Student: The target is L-dopachrome isomerase from Rhabditina: MPVFSLNVNVSLSDEKKTSLLKELSDVIGKLLAKPEKYMCIHINTDQAISFAGTTQPAGFAVLKSIGGVGTAKQNNAISDKVYPIITQHVGIPGDRLYIEFVSLGAADIAFEGHTFA

The starting binder is an antibody Fv: VH: QVQLQQSGPRLVRPSQTLSLTCAISGDSIDAAGVAWSWIRQSPSRGLEWLGRTYPYVFPTNDYAVSVKSRITVNPDTSRNQFTLQLNSVTPEDTALYYCARSDFEVSEYPSEPFDYWGQGTLVTVSS VL: QSALTQPASVSGSPGQSITISCTGTSSINSRHLEVNWYQQHPDKAPKVLLYEVSKRPSGVSSRFSGSKSGNTASLTISGLQAEDQADYHCSSFSFNLGYVFGGGTKLTVL

Predicted complex (target, then binder):
């Protein structure tokens, strides 16, 4: 049940957005052992973002999941794979990008009208 | 060709730990998208999934609620094998134990099939 | 009792068609029910027969077909043959329970 939300203050072409959605879906799905059917990736560009007091290229992301996140080891393993994807495709330096990890229970997320509990 | 070869004792006394090993050939235990499970079968309960490990990058494990307090599944990437440890066994743990592979990149759903199975190990829990 | 319910046994004569049901109980979310089927001959490990309700792996006869309606999945064997005599198991996944199996159905070919 992974949901990955990326918010950036830069613009991306439609081609880059499509490529980024596909790559994030594949990489995060493999890291979390979740089939692509349950992956939700969304990207918000052109957002008003201040980081360290400036509006230079920056972003923040949130990864929510039932399982696969929550410990430093798990979250660092995901970061090791995800940061290069974002910095290379979006052009945001890693010291201007936060990734937040949120561990969900089955009761905390619904799909097709019901939670997974 | 993927093969799963099981080993371990056939007789375990009550209150002891049941330990089984599954050795993998023809695939890497830490391949992306591939998880490894223990499943048991008894006449009274049929097939029963016990737990799995997904070793890719950082091992993650999932266990059936019925055994969660007593089970550990450990991958060993250096030997290309994984183990089952089931603590505090009782005669109700007597069963035919299988190891099995699943590949979630083949299936579009979380119910990916177990496509390769070990030969089975009949474990009796008895005094 | 399993979260998936199968009949204990079914029987048929060579050439007939038979159907084995697999019904999700209240402990399984039937709206997300996706079912795999396994065939198991005596003294053998189970073998994947169908996955994702109706998909056949390479090498599985088209005599085996699958469907789903509501909370019930069905395996249909047409043109029944003696070698089809085996146990048949359905399975699915539940985020609350993990992988679950039905109780199994013994098919006897008369």
């Amino acid at each position: 049940m992974p949901v990955f939300s990326l918010n950036v203050n830069v613009s991306l072409s439609d081609e880059k957005k499509t490529s980024l959605l596909k790559e994030l879906s594949d990489v995060i799905g493999k890291l979390l052992a979740k089939p692509e059917k349950y992956m939700c990736i969304h990207i918000n560009t052109d957002q008003a973002i201040s980081f360290a007091g400036t509006t230079q290229p920056a972003g923040f992301a949130v990864l929510k999941s039932i399982g696969g996140v929550g410990t430093a080891k798990q979250n660092n393993a995901i970061s090791d794979k995800v940061y290069p994807i974002i910095t290379q495709h979006v052009g945001i330096p890693g010291d201007r990008l936060y990734i937040e990890f949120v561990s969900l229970g089955a009761a905390d997320i619904a799909f097709e009208g019901h939670t997974f509990a | 060709q993927v093969q799963l070869q099981q080993s371990g004792p056939r007789l375990v006394r009550p209150s002891q730990t049941l330990s089984l090993t599954c050795a993998i050939s023809g695939d890497s235990i830490d391949a992306a998208g591939v998880a490894w499970s223990w499943i048991r079968q008894s006449p009274s309960r049929g097939l029963e999934w016990l737990g799995r490990t997904y070793p890719y990058v950082f091992p993650t494990n999932d266990y059936a609620v019925s055994v969660k307090s007593r089970i550990t599944v450990n991958p060993d990437t250096s030997r290309n094998q994984f183990t089952l440890q089931l603590n505090s066994v009782t005669p109700e743990d007597t069963a035919l134990y299988y190891c099995a592979r699943s590949d979630f990149e083949v299936s579009e759903y979380p119910s990916e099939p177990f496509d390769y199975w070990g030969q089975g190990t009949l474990v009796t829990v008895s005094s | 009792q399993s979260a998936l319910t199968q009949p204990a046994s079914v029987s048929g004569s060579p050439g007939q068609s038979i159907t084995i049901s697999c019904t999700g109980t209240s402990s399984i979310n039937s709206r997300h029910l996706e079912v795999n089927w396994y065939q198991q001959h005596p003294d053998k490990a189970p073998k994947v027969l169908l996955y994702e309700v109706s998909k056949r792996p390479s090498g599985v006869s088209s005599r085996f077909s699958g469907s789903k309606s509501g909370n019930t999945a069905s395996l249909t064997i047409s043109g029944l043959q003696a070698e089809d005599q085996a146990d048949y198991h359905c399975s699915s996944f539940s985020f609350n329970l993990g992988y679950v199996f039905g109780g199994g159905t013994k098919l006897t070919v008369l």

Where do they meet?

Tutor: Binder residues carry HC or LC for heavy or light chain, numbered sequentially along each. The heavy chain covers target Lys30 through Tyr38 and reaches Lys73. The light chain meets target Met1 and the tail around His114 and Phe116. All structures and binding effects here are computed estimates, untested by experiment.

Student: What does LC Phe95 to Arg do?

Tutor: It is predicted to weaken binding. In CDR-L3, the phenylalanine rests against target Met1 and Phe116, hydrophobic partners that probably suit a charge poorly. The arginine design cannot be placed reliably, and the start remains our reference.

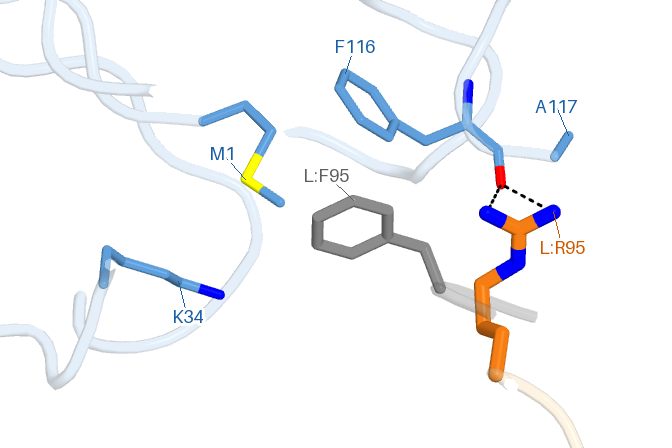
LC Phe95 to Arg, with the old side chain gray, the new one orange, and target Met1, Lys34, Phe116 and Ala117 blue. These views use one predicted model apiece and draw its polar contacts as dashes; a bond that most other predictions lack is treated as absent in the text.

Student: And HC Ala35 to Phe?

Tutor: That swap is expected to help, and the design becomes the reference. This CDR-H1 alanine has no steady contact, whereas the ring reaches target Ala33, plausibly filling spare room. HC Phe104 also gains target Pro35, and LC Phe95 gains target Ala106.

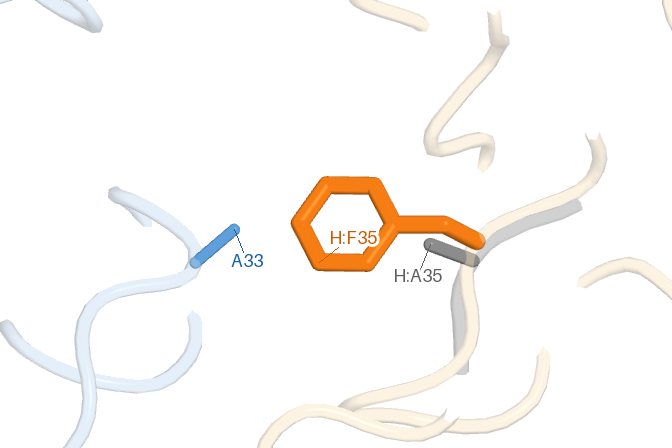
HC Ala35 to Phe, beside target Ala33.

Student: What about LC Asn29 to Ser, Arg31 to Gly and His32 to Arg?

Tutor: Predicted binding is about unchanged, so the reference stays. In CDR-L1, position 29 loses its hydrogen bond to the target's Thr115 backbone, and position 31 loses those to Glu112 and His114. LC Arg32 adds bonds to the backbone of target Phe111 and His114, which may compensate.

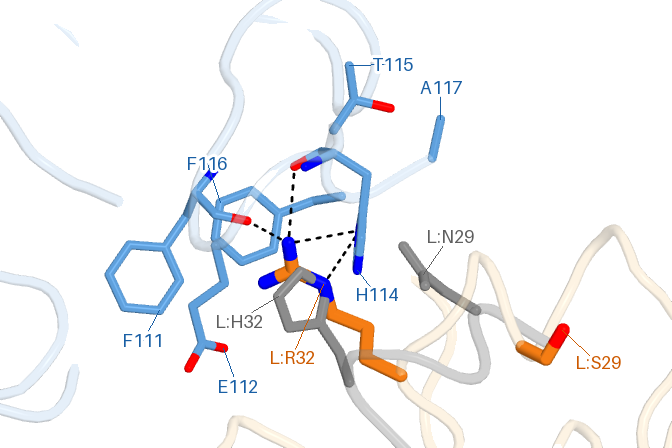
LC His32 to Arg and Asn29 to Ser, with target Phe111, His114, Thr115 and Phe116.

Student: HC Ser107 to Met, with LC Arg31 to Lys and Phe95 to Ser?

Tutor: This design is predicted to bind worse. LC Ser95 only grazes target Phe116, where the ring also lies against Met1, Ile66 and Ala106. LC Lys31 still touches target His114 but lacks arginine's hydrogen bonds, and HC Met107 finds no steady partner. Either light-chain loss could be responsible.

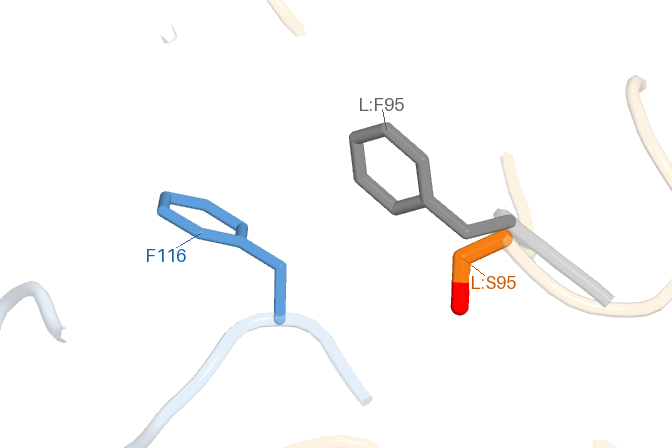
LC Phe95 to Ser near target Phe116, with the old binder laid onto the new pose.

Student: How does HC Val106 to Asp fare?

Tutor: It is predicted to be harmless, without a gain, and is not kept. Neither side chain holds a contact from this CDR-H3 position. HC Tyr109 picks up target Met1, Lys34 and Pro35, to no apparent benefit.

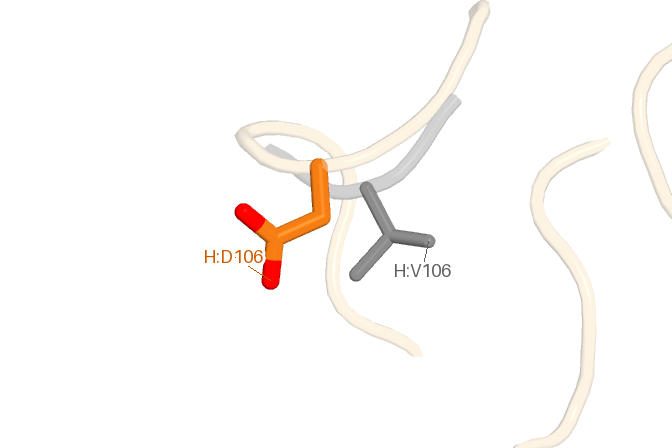
HC Val106 to Asp, with no target residue near enough to draw.

Student: And HC Phe104 to Val with LC Asn29 to Pro?

Tutor: A predicted gain, and both swaps enter the reference. HC Val104 keeps target Ala33 but gives up Lys34 and Pro35. LC Pro29 loses the hydrogen bond to target Thr115 and just brushes Ala117. These contacts do not explain the improvement, and neither swap can take sole credit.

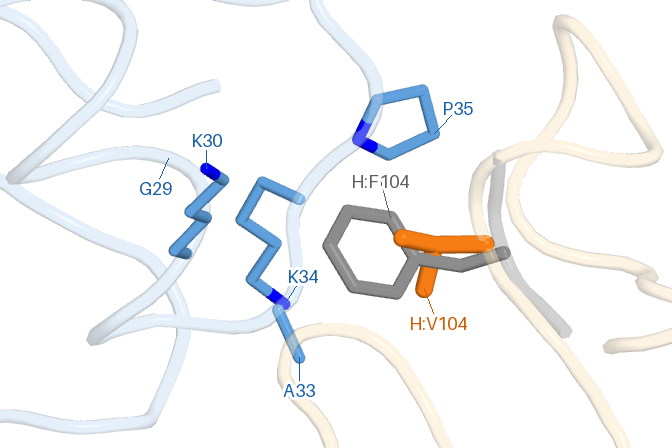
HC Phe104 to Val, with target Lys30, Ala33, Lys34 and Pro35.

Student: What happens with HC Glu105 to Ser, HC Val106 to Asp and LC Arg31 to Gly?

Tutor: They are expected to hurt badly. Neither heavy-chain position has a steady contact before or after. Glycine loses most of arginine's contact with target His114, and HC Tyr109 loses a hydrogen bond to target Lys37. Both losses may contribute.

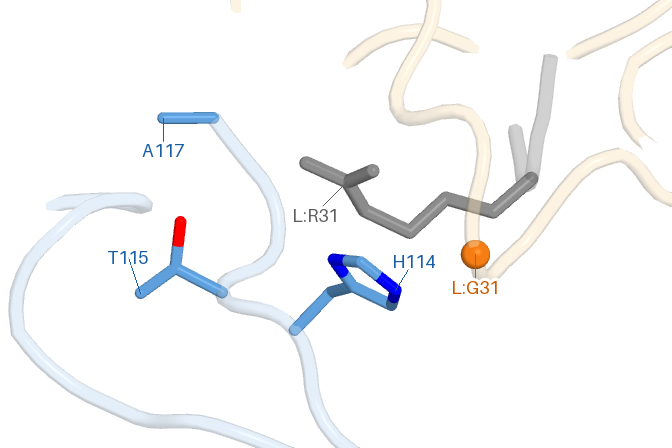
LC Arg31 to Gly, with target His114, Thr115 and Ala117.

Student: HC Tyr54 to Phe, Phe58 to Tyr and Ser107 to Val?

Tutor: Together they bring a large predicted loss. In CDR-H2, HC Tyr58 gains a hydrogen bond to target Asp80, but removing the hydroxyl at HC 54 breaks one to the target's Lys30 backbone. HC Val107 skims target Pro35 as serine does, and HC Tyr109 again loses its Lys37 bond. The Tyr54 hydroxyl may be an anchor, though this design does not isolate it.

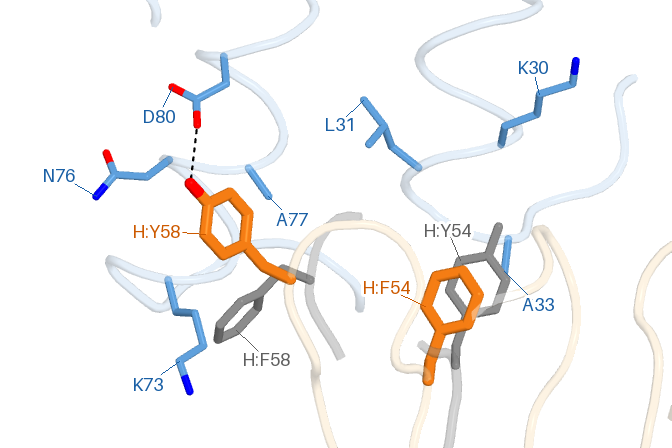
HC Phe58 to Tyr and Tyr54 to Phe, with target Lys30, Ala33, Lys73, Ala77 and Asp80.

Student: What of HC Ala32 to Leu, HC Thr60 to Ser and LC Phe95 to Leu?

Tutor: That design is predicted to bind far worse. In the reference, HC Ala32 touches target Lys30, HC Thr60 touches Gln74, and LC Phe95 occupies its hydrophobic patch. With no trustworthy new pose, crowding at HC 32 and poorer filling at LC 95 are only guesses.

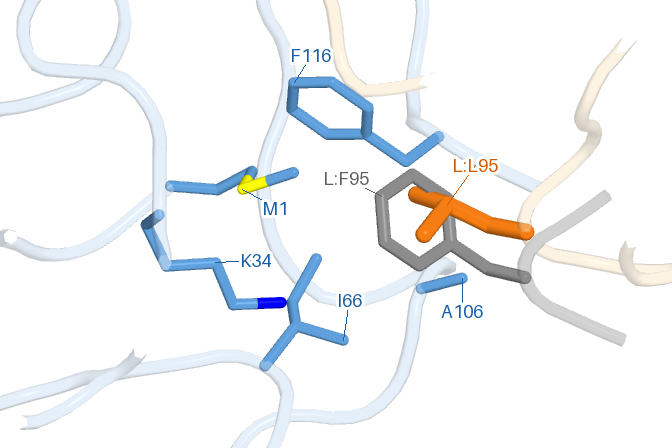
LC Phe95 to Leu, with target Met1, Ile66, Ala106 and Phe116.

Student: And HC Val104 to Phe, with LC Arg31 to Gly and His32 to Phe?

Tutor: The combination is predicted to be harmful. HC Phe104 touches more of the target, but LC Gly31 lets go of target His114. LC Phe32 lies against target His114 and Phe116, yet cannot make histidine's hydrogen bonds to the Thr115 and Phe116 backbone. Extra packing apparently fails to replace these interactions.

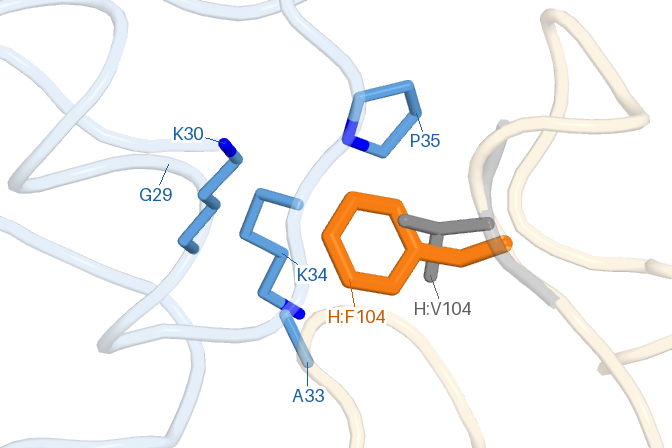
HC Val104 to Phe, with target Lys30, Ala33, Lys34 and Pro35.

Student: HC Phe35 to Ala together with Val104 to Phe?

Tutor: The pair is expected to hurt. HC 35 loses target Ala33, while the larger ring at HC 104 reaches only that same alanine. LC Arg31 gains a hydrogen bond to target His114, seemingly too little to compensate. This fits the earlier predicted benefit of HC Phe35.

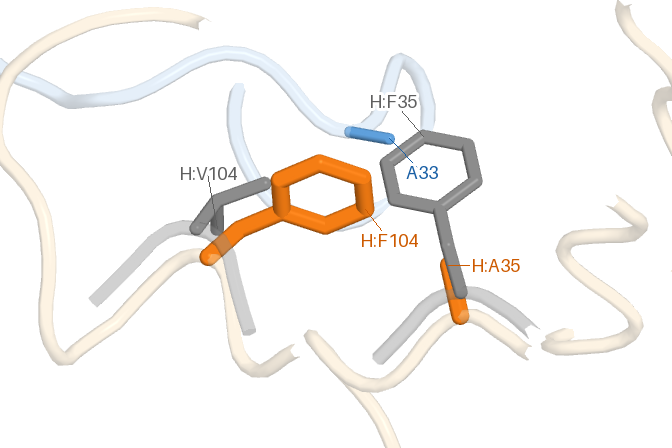
HC Val104 to Phe and Phe35 to Ala, around target Ala33.

Student: What about HC Glu105 to Ser, Val106 to Asp and Glu108 to Ser?

Tutor: They are predicted to strengthen binding, making this the reference. HC Asp106 now hydrogen-bonds to the target's Glu36 backbone and lies against Lys37, whose charge may suit it. HC Ser105 brushes target Pro35, and HC Ser108 drops glutamate's faint contacts. HC Tyr109 trades its bond to target Lys37 for one to Lys34 and gains Met1, while HC Pro110 leaves target Tyr38.

The first two swaps also appear in the much poorer design with LC Gly31, so their value probably depends on keeping LC Arg31, replacing HC Glu108, or both.

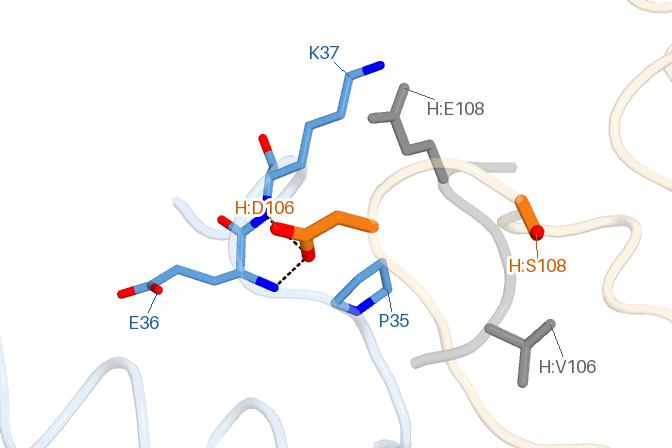
HC Val106 to Asp and Glu108 to Ser near target Pro35, Glu36 and Lys37, with the old binder laid onto the new pose.

Student: And HC Tyr56 to Met with LC Phe95 to Ile?

Tutor: A large predicted loss. Two rings go, one lying on target Lys30 and Leu31, the other on the patch around Phe116. Hydrophobicity without the flat shape may be insufficient, but the new arrangement is too uncertain to tell.

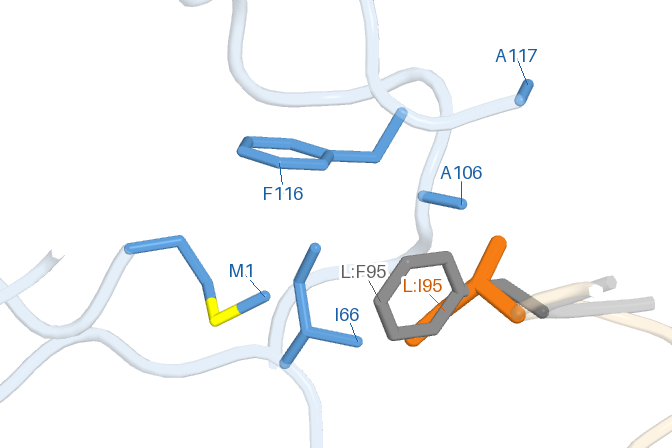
LC Phe95 to Ile near target Met1, Ile66, Ala106 and Phe116, with the variant laid onto the earlier pose.

Student: HC Ser105 to Gln, HC Asp106 to Glu and LC Phe95 to Pro?

Tutor: These are predicted to weaken binding sharply. HC Gln105 makes only glancing contacts, the longer HC Glu106 loses target Glu36 and Lys37, and LC Pro95 leaves the hydrophobic patch. HC Phe58 also loses target Ala77. The damage is plausibly shared.

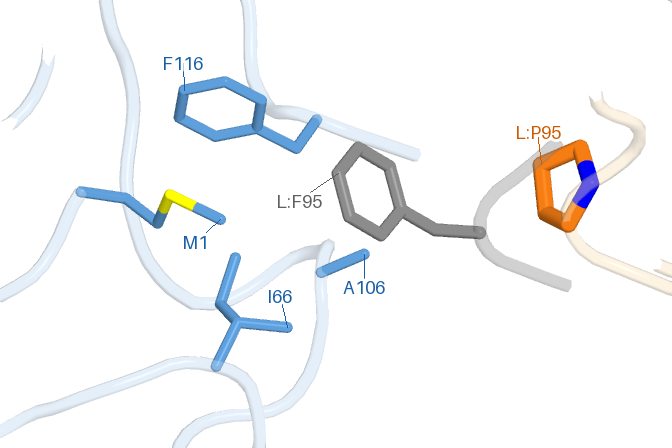
LC Phe95 to Pro, with target Met1, Ile66, Ala106 and Phe116.

Student: What does HC Tyr109 to Gly do?

Tutor: It is expected to hurt greatly. Tyrosine nestles among target Met1, Lys34, Pro35 and Tyr38 and hydrogen-bonds to Lys34; glycine merely skims Pro35 and Tyr38. HC Asp106 also loses target Lys37, and LC Phe95 loses target Ala106, suggesting the ring supports other contacts too.

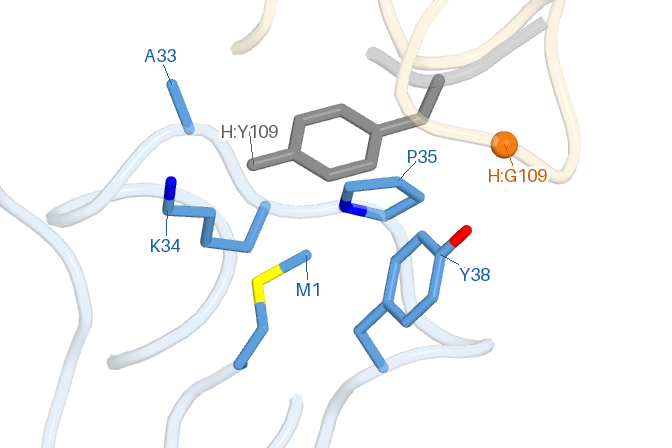
HC Tyr109 to Gly, with target Met1, Lys34, Pro35 and Tyr38.

Student: Which design is best overall?

Tutor: The one carrying HC Phe35, Val104, Ser105, Asp106 and Ser108 with LC Pro29. It is predicted to bind far better than the start, with a confidently modeled interface: VH: QVQLQQSGPRLVRPSQTLSLTCAISGDSIDAAGVFWSWIRQSPSRGLEWLGRTYPYVFPTNDYAVSVKSRITVNPDTSRNQFTLQLNSVTPEDTALYYCARSDVSDSSYPSEPFDYWGQGTLVTVSS VL: QSALTQPASVSGSPGQSITISCTGTSSIPSRHLEVNWYQQHPDKAPKVLLYEVSKRPSGVSSRFSGSKSGNTASLTISGLQAEDQADYHCSSFSFNLGYVFGGGTKLTVL

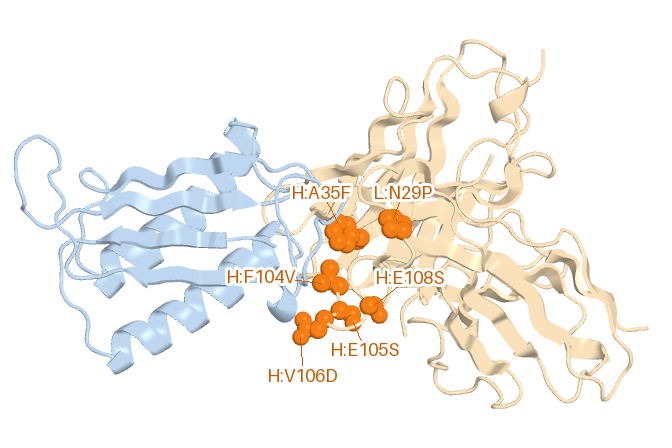
The final complex, with the target pale blue, the binder pale orange and side chains differing from the start as orange spheres.

Student: So what does this target want?

Tutor: The predictions favor aromatic rings at three positions, each supported by a single swap: LC Phe95 on target Met1, Ile66, Ala106 and Phe116; HC Tyr109 among target Met1, Lys34, Pro35 and Tyr38; and HC Phe35 on target Ala33.

Less directly, they favor hydrogen bonds to the target backbone from HC Tyr54, HC Asp106 and LC His32, with LC Arg31 against target His114. Valine at HC 104 and serines at HC 105 and 108 are supported only in combination.

They argue against removing those rings, even for other hydrophobic side chains at LC 95, and against stripping the polar contacts without replacing them.